User: The target is a response regulatory domain-containing protein from Cytophagales.
Target sequence: MADTKTILIAEDSSVILNLTKKILELQNYKIVTAKNGREVLNQVEKQKIDAILMDLNIPIKNGMDCTREIRNHENKEIAGVPIIAVTGNANNYTMEEFKEAGINAYLPKPLDFDMLVQTVKQYVS
Starting binder: NPPLSDSEMLRLIREFDAQLAVLERMARNGDANVREGAESLVRFAERIMDGFSSEQPELRRRFIRALTRLVRIIQ

Computed backbone of the complex, before any changes:
Amino acid sequence: MADTKTILIAEDSSVILNLTKKILELQNYKIVTAKNGREVLNQVEKQKIDAILMDLNIPIKNGMDCTREIRNHENKEIAGVPIIAVTGNANNYTMEEFKEAGINAYLPKPLDFDMLVQTVKQYVS
Amino acid sequence: NPPLSDSEMLRLIREFDAQLAVLERMARNGDANVREGAESLVRFAERIMDGFSSEQPELRRRFIRALTRLVRIIQ
Repeated sequence: MADTKTILIAEDSSVILNLTKKILELQNYKIVTAKNGREVLNQVEKQKIDAILMDLNIPIKNGMDCTREIRNHENKEIAGVPIIAVTGNANNYTMEEFKEAGINAYLPKPLDFDMLVQTVKQYVS
Repeated sequence: NPPLSDSEMLRLIREFDAQLAVLERMARNGDANVREGAESLVRFAERIMDGFSSEQPELRRRFIRALTRLVRIIQ
């Protein structure tokens, strides 16, 4: 039985999104993508997501607000999904703000793809 | 798309590294063509990634580190 994990990548840059997708596909993950916060919320409703790589600066509904909405979801499997934040402005957030929103980990921009692979593996293994 | 051999993958990764070093110099120098160069190198990277097999973990790791360098230019 194949137990393929599904990673949702929320990123509005087509270039970064596609590179990140292909890197994680090489690690044998199934990849679902979203280019804005509305799409993130639609995807967690449509299918089981094992972790979210959430750029905090996505349009329509930003990643922090998406995280808060997910954490308030009535379905506990959705509400508990691991969320790895990606941010170029980590200095604009305190660790308490990440924790209060329900963020499990963060990765600074520019992305270190070795750290990305390691962090995803930690949360979906 | 069949996976590429280790020797062909290594050749492609070495070529990518060489082009990346040029792009890094262009970026440091404020060259006006750095964006176009980065776009070309992204397309090359996508082609390389399509060539990997499950049996090439060291080559894959080396290439992932090179991609991190590229993303530093475009992010």

Expert: All structures and binding effects here are computed predictions, not measurements, and may be mistaken.

User: What does p.Arg60Gln do to the binder?

Expert: Predicted affinity rises. Arg60, in helix 3, rests against the target's Leu26, whereas glutamine only grazes Leu26 and Gln27. The contacts don't explain the gain, though shedding a charge beside a hydrophobic residue may help. This design becomes the reference, the best so far, on which further swaps are made.

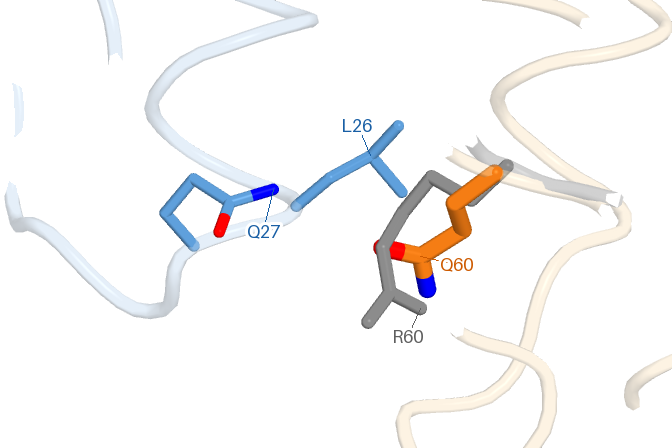
p.Arg60Gln by the target's Leu26 and Gln27, with the old side chain gray, the new one orange and target residues blue. Throughout, dashed lines are the polar contacts of just the one model drawn; only those that persist from model to model count as bonds in the text.

User: What about p.Ile74Tyr/p.Gln75Tyr, at the binder's C-terminus?

Expert: This is expected to be a much weaker binder. Both original residues touch the target's Ile16, and Gln75 also hydrogen-bonds to its Leu111 backbone. Tyr74 meets Val15 instead, while Tyr75 keeps only Lys109 and Pro110. The rings may fit poorly, but the blame can't be divided. The reference stands.

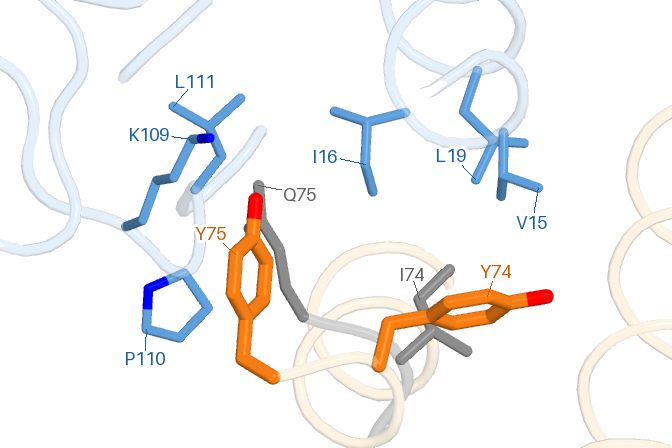
p.Ile74Tyr/p.Gln75Tyr near the target's Val15, Ile16 and Lys109 to Leu111.

User: And p.Glu46Asp, in helix 2?

Expert: It is predicted to be tolerated, with no real change. Like glutamate, the shorter aspartate hydrogen-bonds to the target's Asn18 and lies against Lys22. It adds a salt bridge to that lysine without evident benefit, so Glu46 stays.

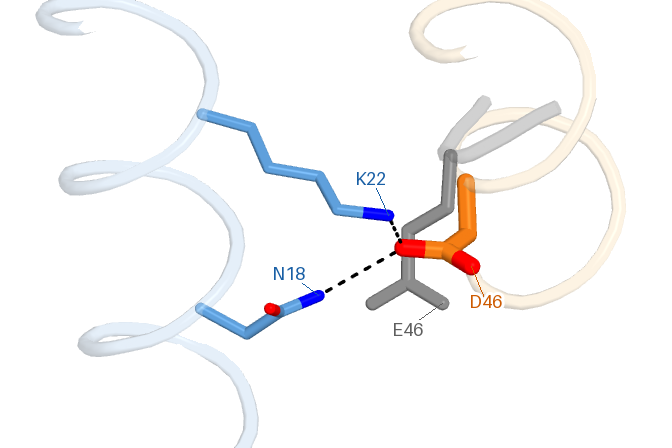
p.Glu46Asp with the target's Asn18 and Lys22.

User: How does p.Leu67Met fare?

Expert: It scores level with the reference. Leu67, in helix 3, sits against the target's Ile23 and Phe113. Methionine keeps both and reaches Leu19 too, suggesting that a flexible hydrophobic chain serves equally well. Leucine is retained.

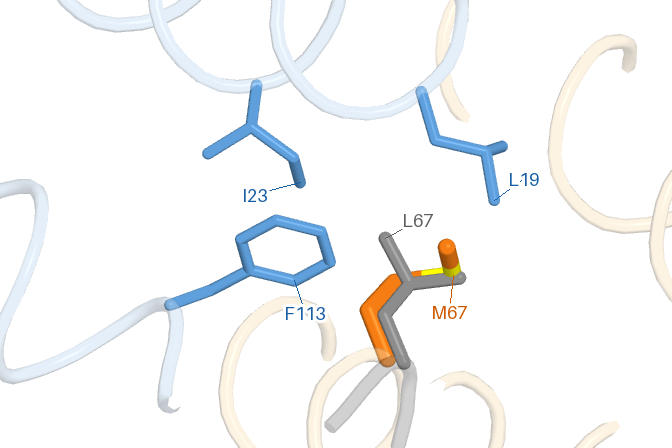
p.Leu67Met among the target's Leu19, Ile23 and Phe113.

User: And p.Leu67Phe at the same position?

Expert: Predicted affinity falls sharply. Phenylalanine touches the same target residues as methionine, but elsewhere the binder's Val42 loses the target's Val15, Val71 loses Ile16, and Asp50 loses its salt bridge to Lys22. The rigid ring probably nudges the surrounding helices out of place. Leu67 remains.

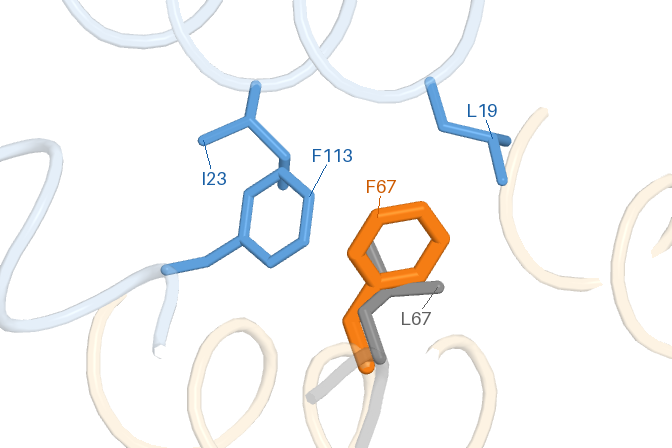
p.Leu67Phe among the target's Leu19, Ile23 and Phe113.

User: What happens with p.Val42Phe?

Expert: The swap is predicted to be severely damaging. In helix 2, either side chain contacts the target's Val15 and Leu19, but with phenylalanine the binder's Ile74 comes away from the target's Ile16. The site seems too tight for a ring, and valine is kept.

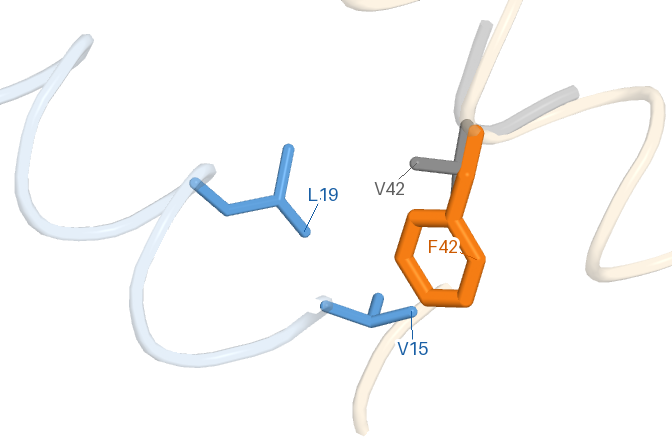
p.Val42Phe against the target's Val15 and Leu19.

User: What does the round with p.Ile64Gln/p.Arg72Tyr show?

Expert: It scores below the reference and is set aside. In helix 3, Gln64 preserves isoleucine's contacts with the target's Ile23 and Phe113 and adds a hydrogen bond to Asp114. Tyr72 leans on the target's Pro110, as arginine does. The binder's Gln75 loses touch with the target's Lys109, but neither swap can be singled out.

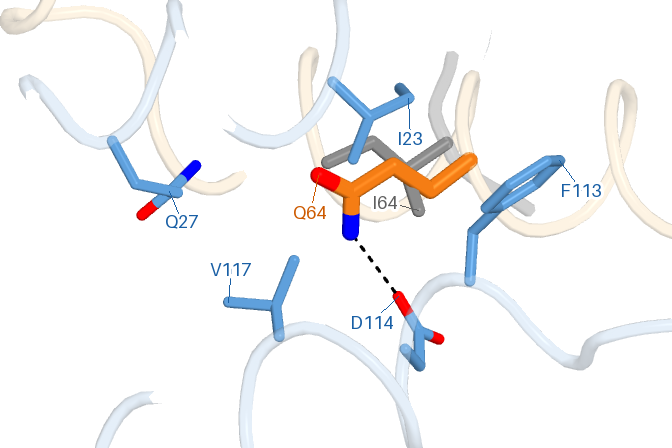
p.Ile64Gln near the target's Ile23, Phe113 and Asp114.

User: How about p.Arg72Leu/p.Gln75Arg?

Expert: The pair is expected to reduce affinity greatly. Leu72 maintains the contact with the target's Pro110. Arg75, however, merely brushes the target's Lys109, a like charge, giving up glutamine's packing and its hydrogen bond to Leu111. That is the likelier cause, though it isn't isolated. Neither swap is kept.

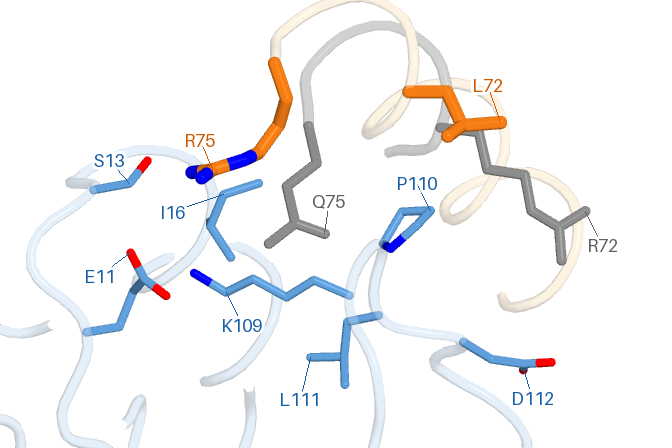
p.Arg72Leu/p.Gln75Arg near the target's Ile16 and Lys109 to Asp112.

User: What is the effect of p.Gln60Leu/p.Gln75Pro?

Expert: This is expected to be a weaker binder. Leu60 settles on the target's Leu26, which glutamine only skims. Pro75 has no side-chain hydrogen-bonding group and makes no lasting contact with the target. That loss may outweigh any benefit at position 60, and both glutamines stay.

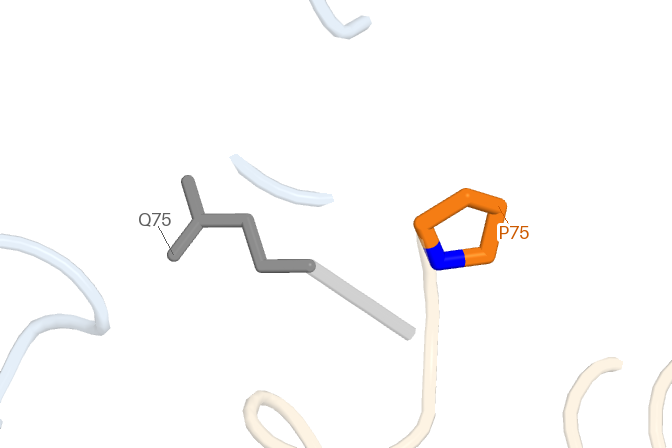
p.Gln75Pro, with the old binder laid onto the new pose and no target residue close enough to draw.

User: And p.Gln75Leu alone?

Expert: It scores far below the reference. Leucine holds on to the target's Pro110 but loses Ile16, Lys109 and the Leu111 backbone hydrogen bond. The binder's neighboring Ile74 also lets go of the target's Ile16. This single swap suggests that glutamine's amide anchors the binder's tip, something a hydrocarbon of similar size cannot do. Gln75 remains.

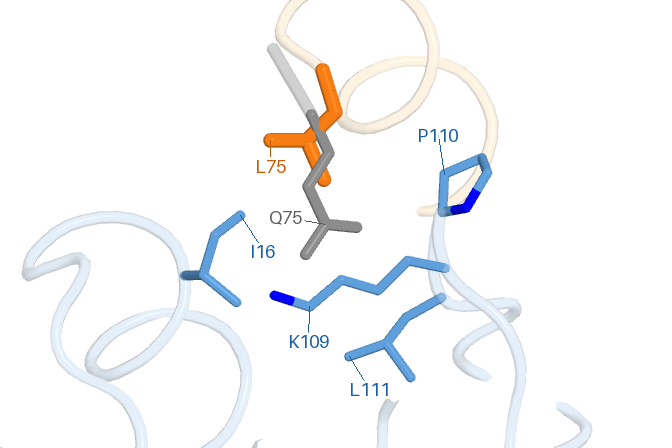
p.Gln75Leu by the target's Ile16, Lys109, Pro110 and Leu111.

User: What comes of p.Val42Ile/p.Ile74Met?

Expert: Predicted affinity falls. Although larger than valine, Ile42 makes only glancing contact with the target's Val15 and Leu19, and Met74 trades Ile16 for a faint touch on Val15. The binder's Gln75 also loses the target's Ile16, Lys109 and the Leu111 hydrogen bond. This end seems sensitive to shape, whichever swap is responsible. The reference is unchanged.

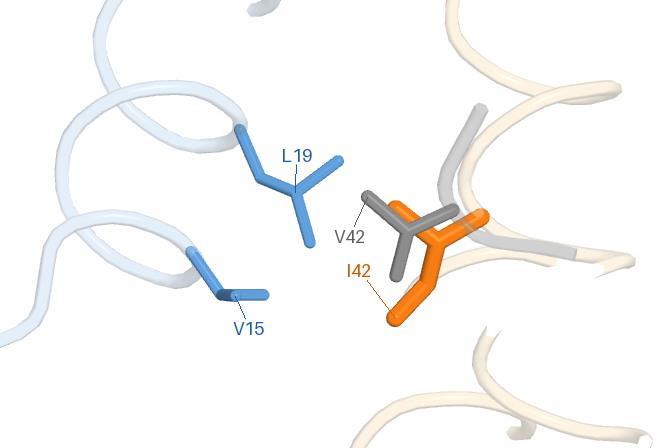
p.Val42Ile beside the target's Val15 and Leu19.

User: What does p.Ile64Arg do?

Expert: It is expected to enhance affinity. Arginine keeps the contacts with the target's Ile23 and Phe113, adds Val117 and forms a salt bridge with Asp114. Its long stem plausibly covers the hydrophobic patch while its charged tip reaches the acid. The binder's Met49 also gains the target's Leu19, and Gln60 gains a hydrogen bond to Gln27. This becomes the reference.

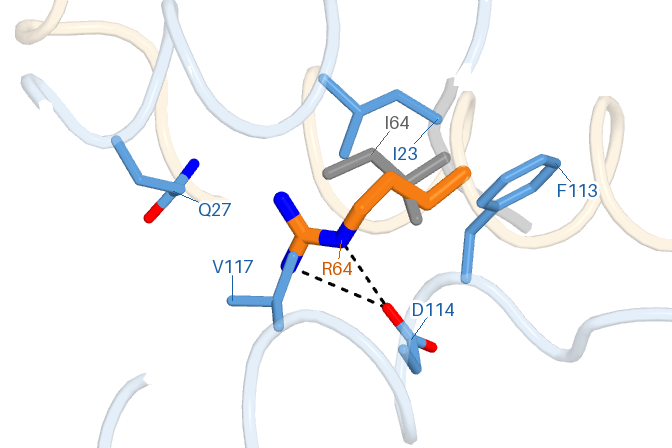
p.Ile64Arg with the target's Ile23, Phe113, Asp114 and Val117.

User: And p.Met9Ile/p.Met49Leu?

Expert: The combination is predicted to be advantageous. Position 9, in helix 1, has no consistent target contact before or after. In helix 2, Met49 touches the target's Leu19, Lys22 and Leu26, whereas Leu49 touches Lys22 and Ile23. Leucine may fit more snugly, or Ile9 may act through the binder's fold, so the credit can't be assigned. Both join the reference.

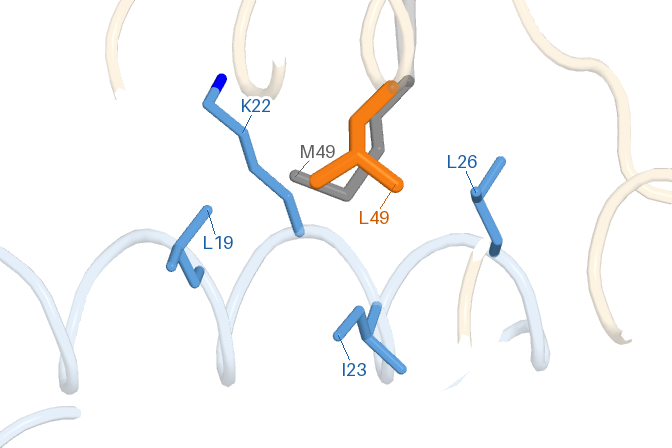
p.Met49Leu near the target's Leu19, Lys22, Ile23 and Leu26.

User: How does p.Ser54Ala compare?

Expert: Predicted affinity is essentially unchanged. Serine and alanine at this loop position both just skim the target's Leu26 and Asn28, so the hydroxyl appears to contribute little. Ser54 stays.

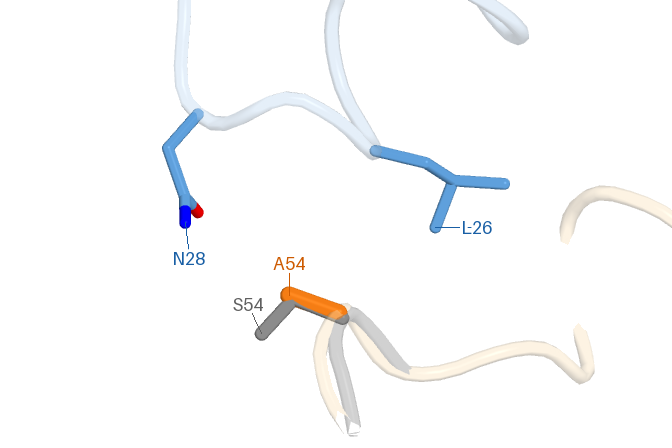
p.Ser54Ala near the target's Leu26 and Asn28.

User: What about p.Ala45Pro?

Expert: It is expected to be a far weaker binder. Proline presses on the target's Leu19, which alanine hardly reaches, but the binder's Ile74 loses the target's Ile16. Lacking a backbone amide hydrogen, proline probably distorts helix 2. Alanine is retained.

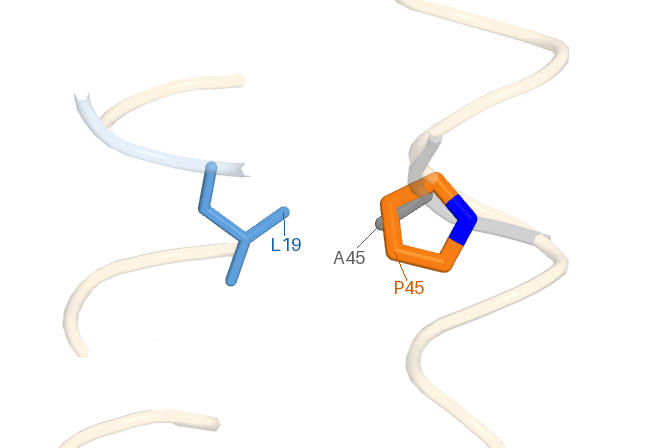
p.Ala45Pro beside the target's Leu19.

User: And p.Phe52Gln/p.Arg65Gln?

Expert: Together they score about the same as the reference. Gln52, in a loop, lies on the target's Leu26 just as phenylalanine does. In helix 3, Gln65 replaces arginine's salt bridge to the target's Asp114 with a hydrogen bond. Both positions may be forgiving, though opposing effects could cancel. The pair is not adopted.

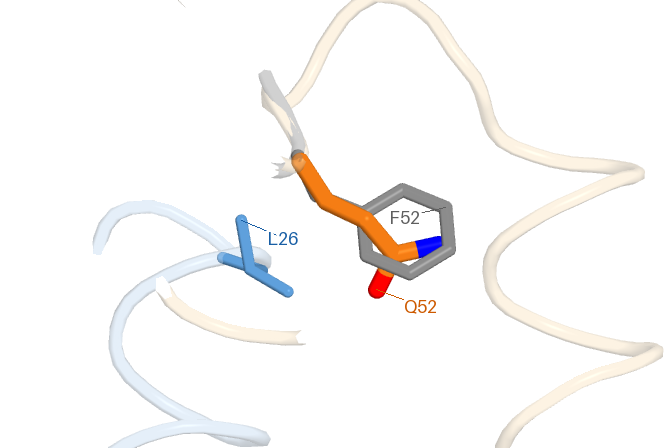
p.Phe52Gln against the target's Leu26.

User: Which design is best overall?

Expert: The one carrying p.Met9Ile/p.Met49Leu/p.Arg60Gln/p.Ile64Arg. Its modelled interface is confident, and it is expected to be a much stronger binder than the starting design.
Final sequence: NPPLSDSEILRLIREFDAQLAVLERMARNGDANVREGAESLVRFAERILDGFSSEQPELQRRFRRALTRLVRIIQ

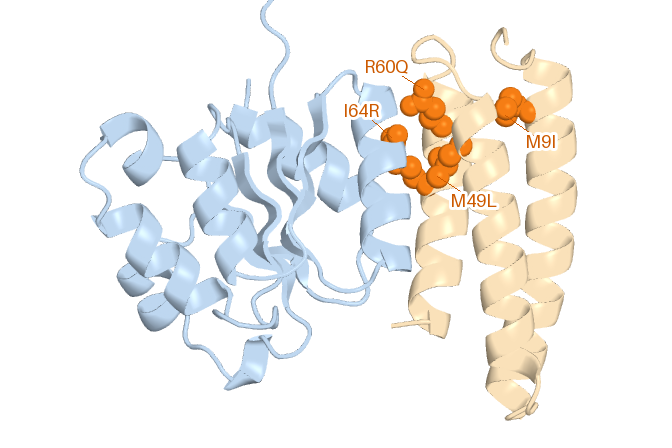
The final complex, with the target pale blue, the binder pale orange and side chains that differ from the start as orange spheres.

User: What does this target want from a binder?

Expert: The predictions favor modestly sized hydrophobic side chains from helices 2 and 3 against the target's Val15, Ile16, Ile23 and Phe113. The binder supplies Val42, Leu49, Val71, Ile74 and leucine or methionine at 67.

Around that core, they favor well-matched polar groups. The binder's Gln75 hydrogen-bonds to the target's Leu111 backbone, and every design replacing it scores lower. Arg64 combines packing with a salt bridge to the target's Asp114, and Gln60 meets Leu26 and Gln27. Either acid at binder position 46 suits the target's Asn18 and Lys22. The binder's Asp50 and Thr68, never varied, bond to the target's Lys22 and Phe113 backbone respectively.

The predictions argue against phenylalanine at binder positions 42 or 67, proline at 45, and swaps that pull the binder's C-terminus away from the target's Ile16 and Leu111. An added contact seems to help only when the rest of the interface stays seated.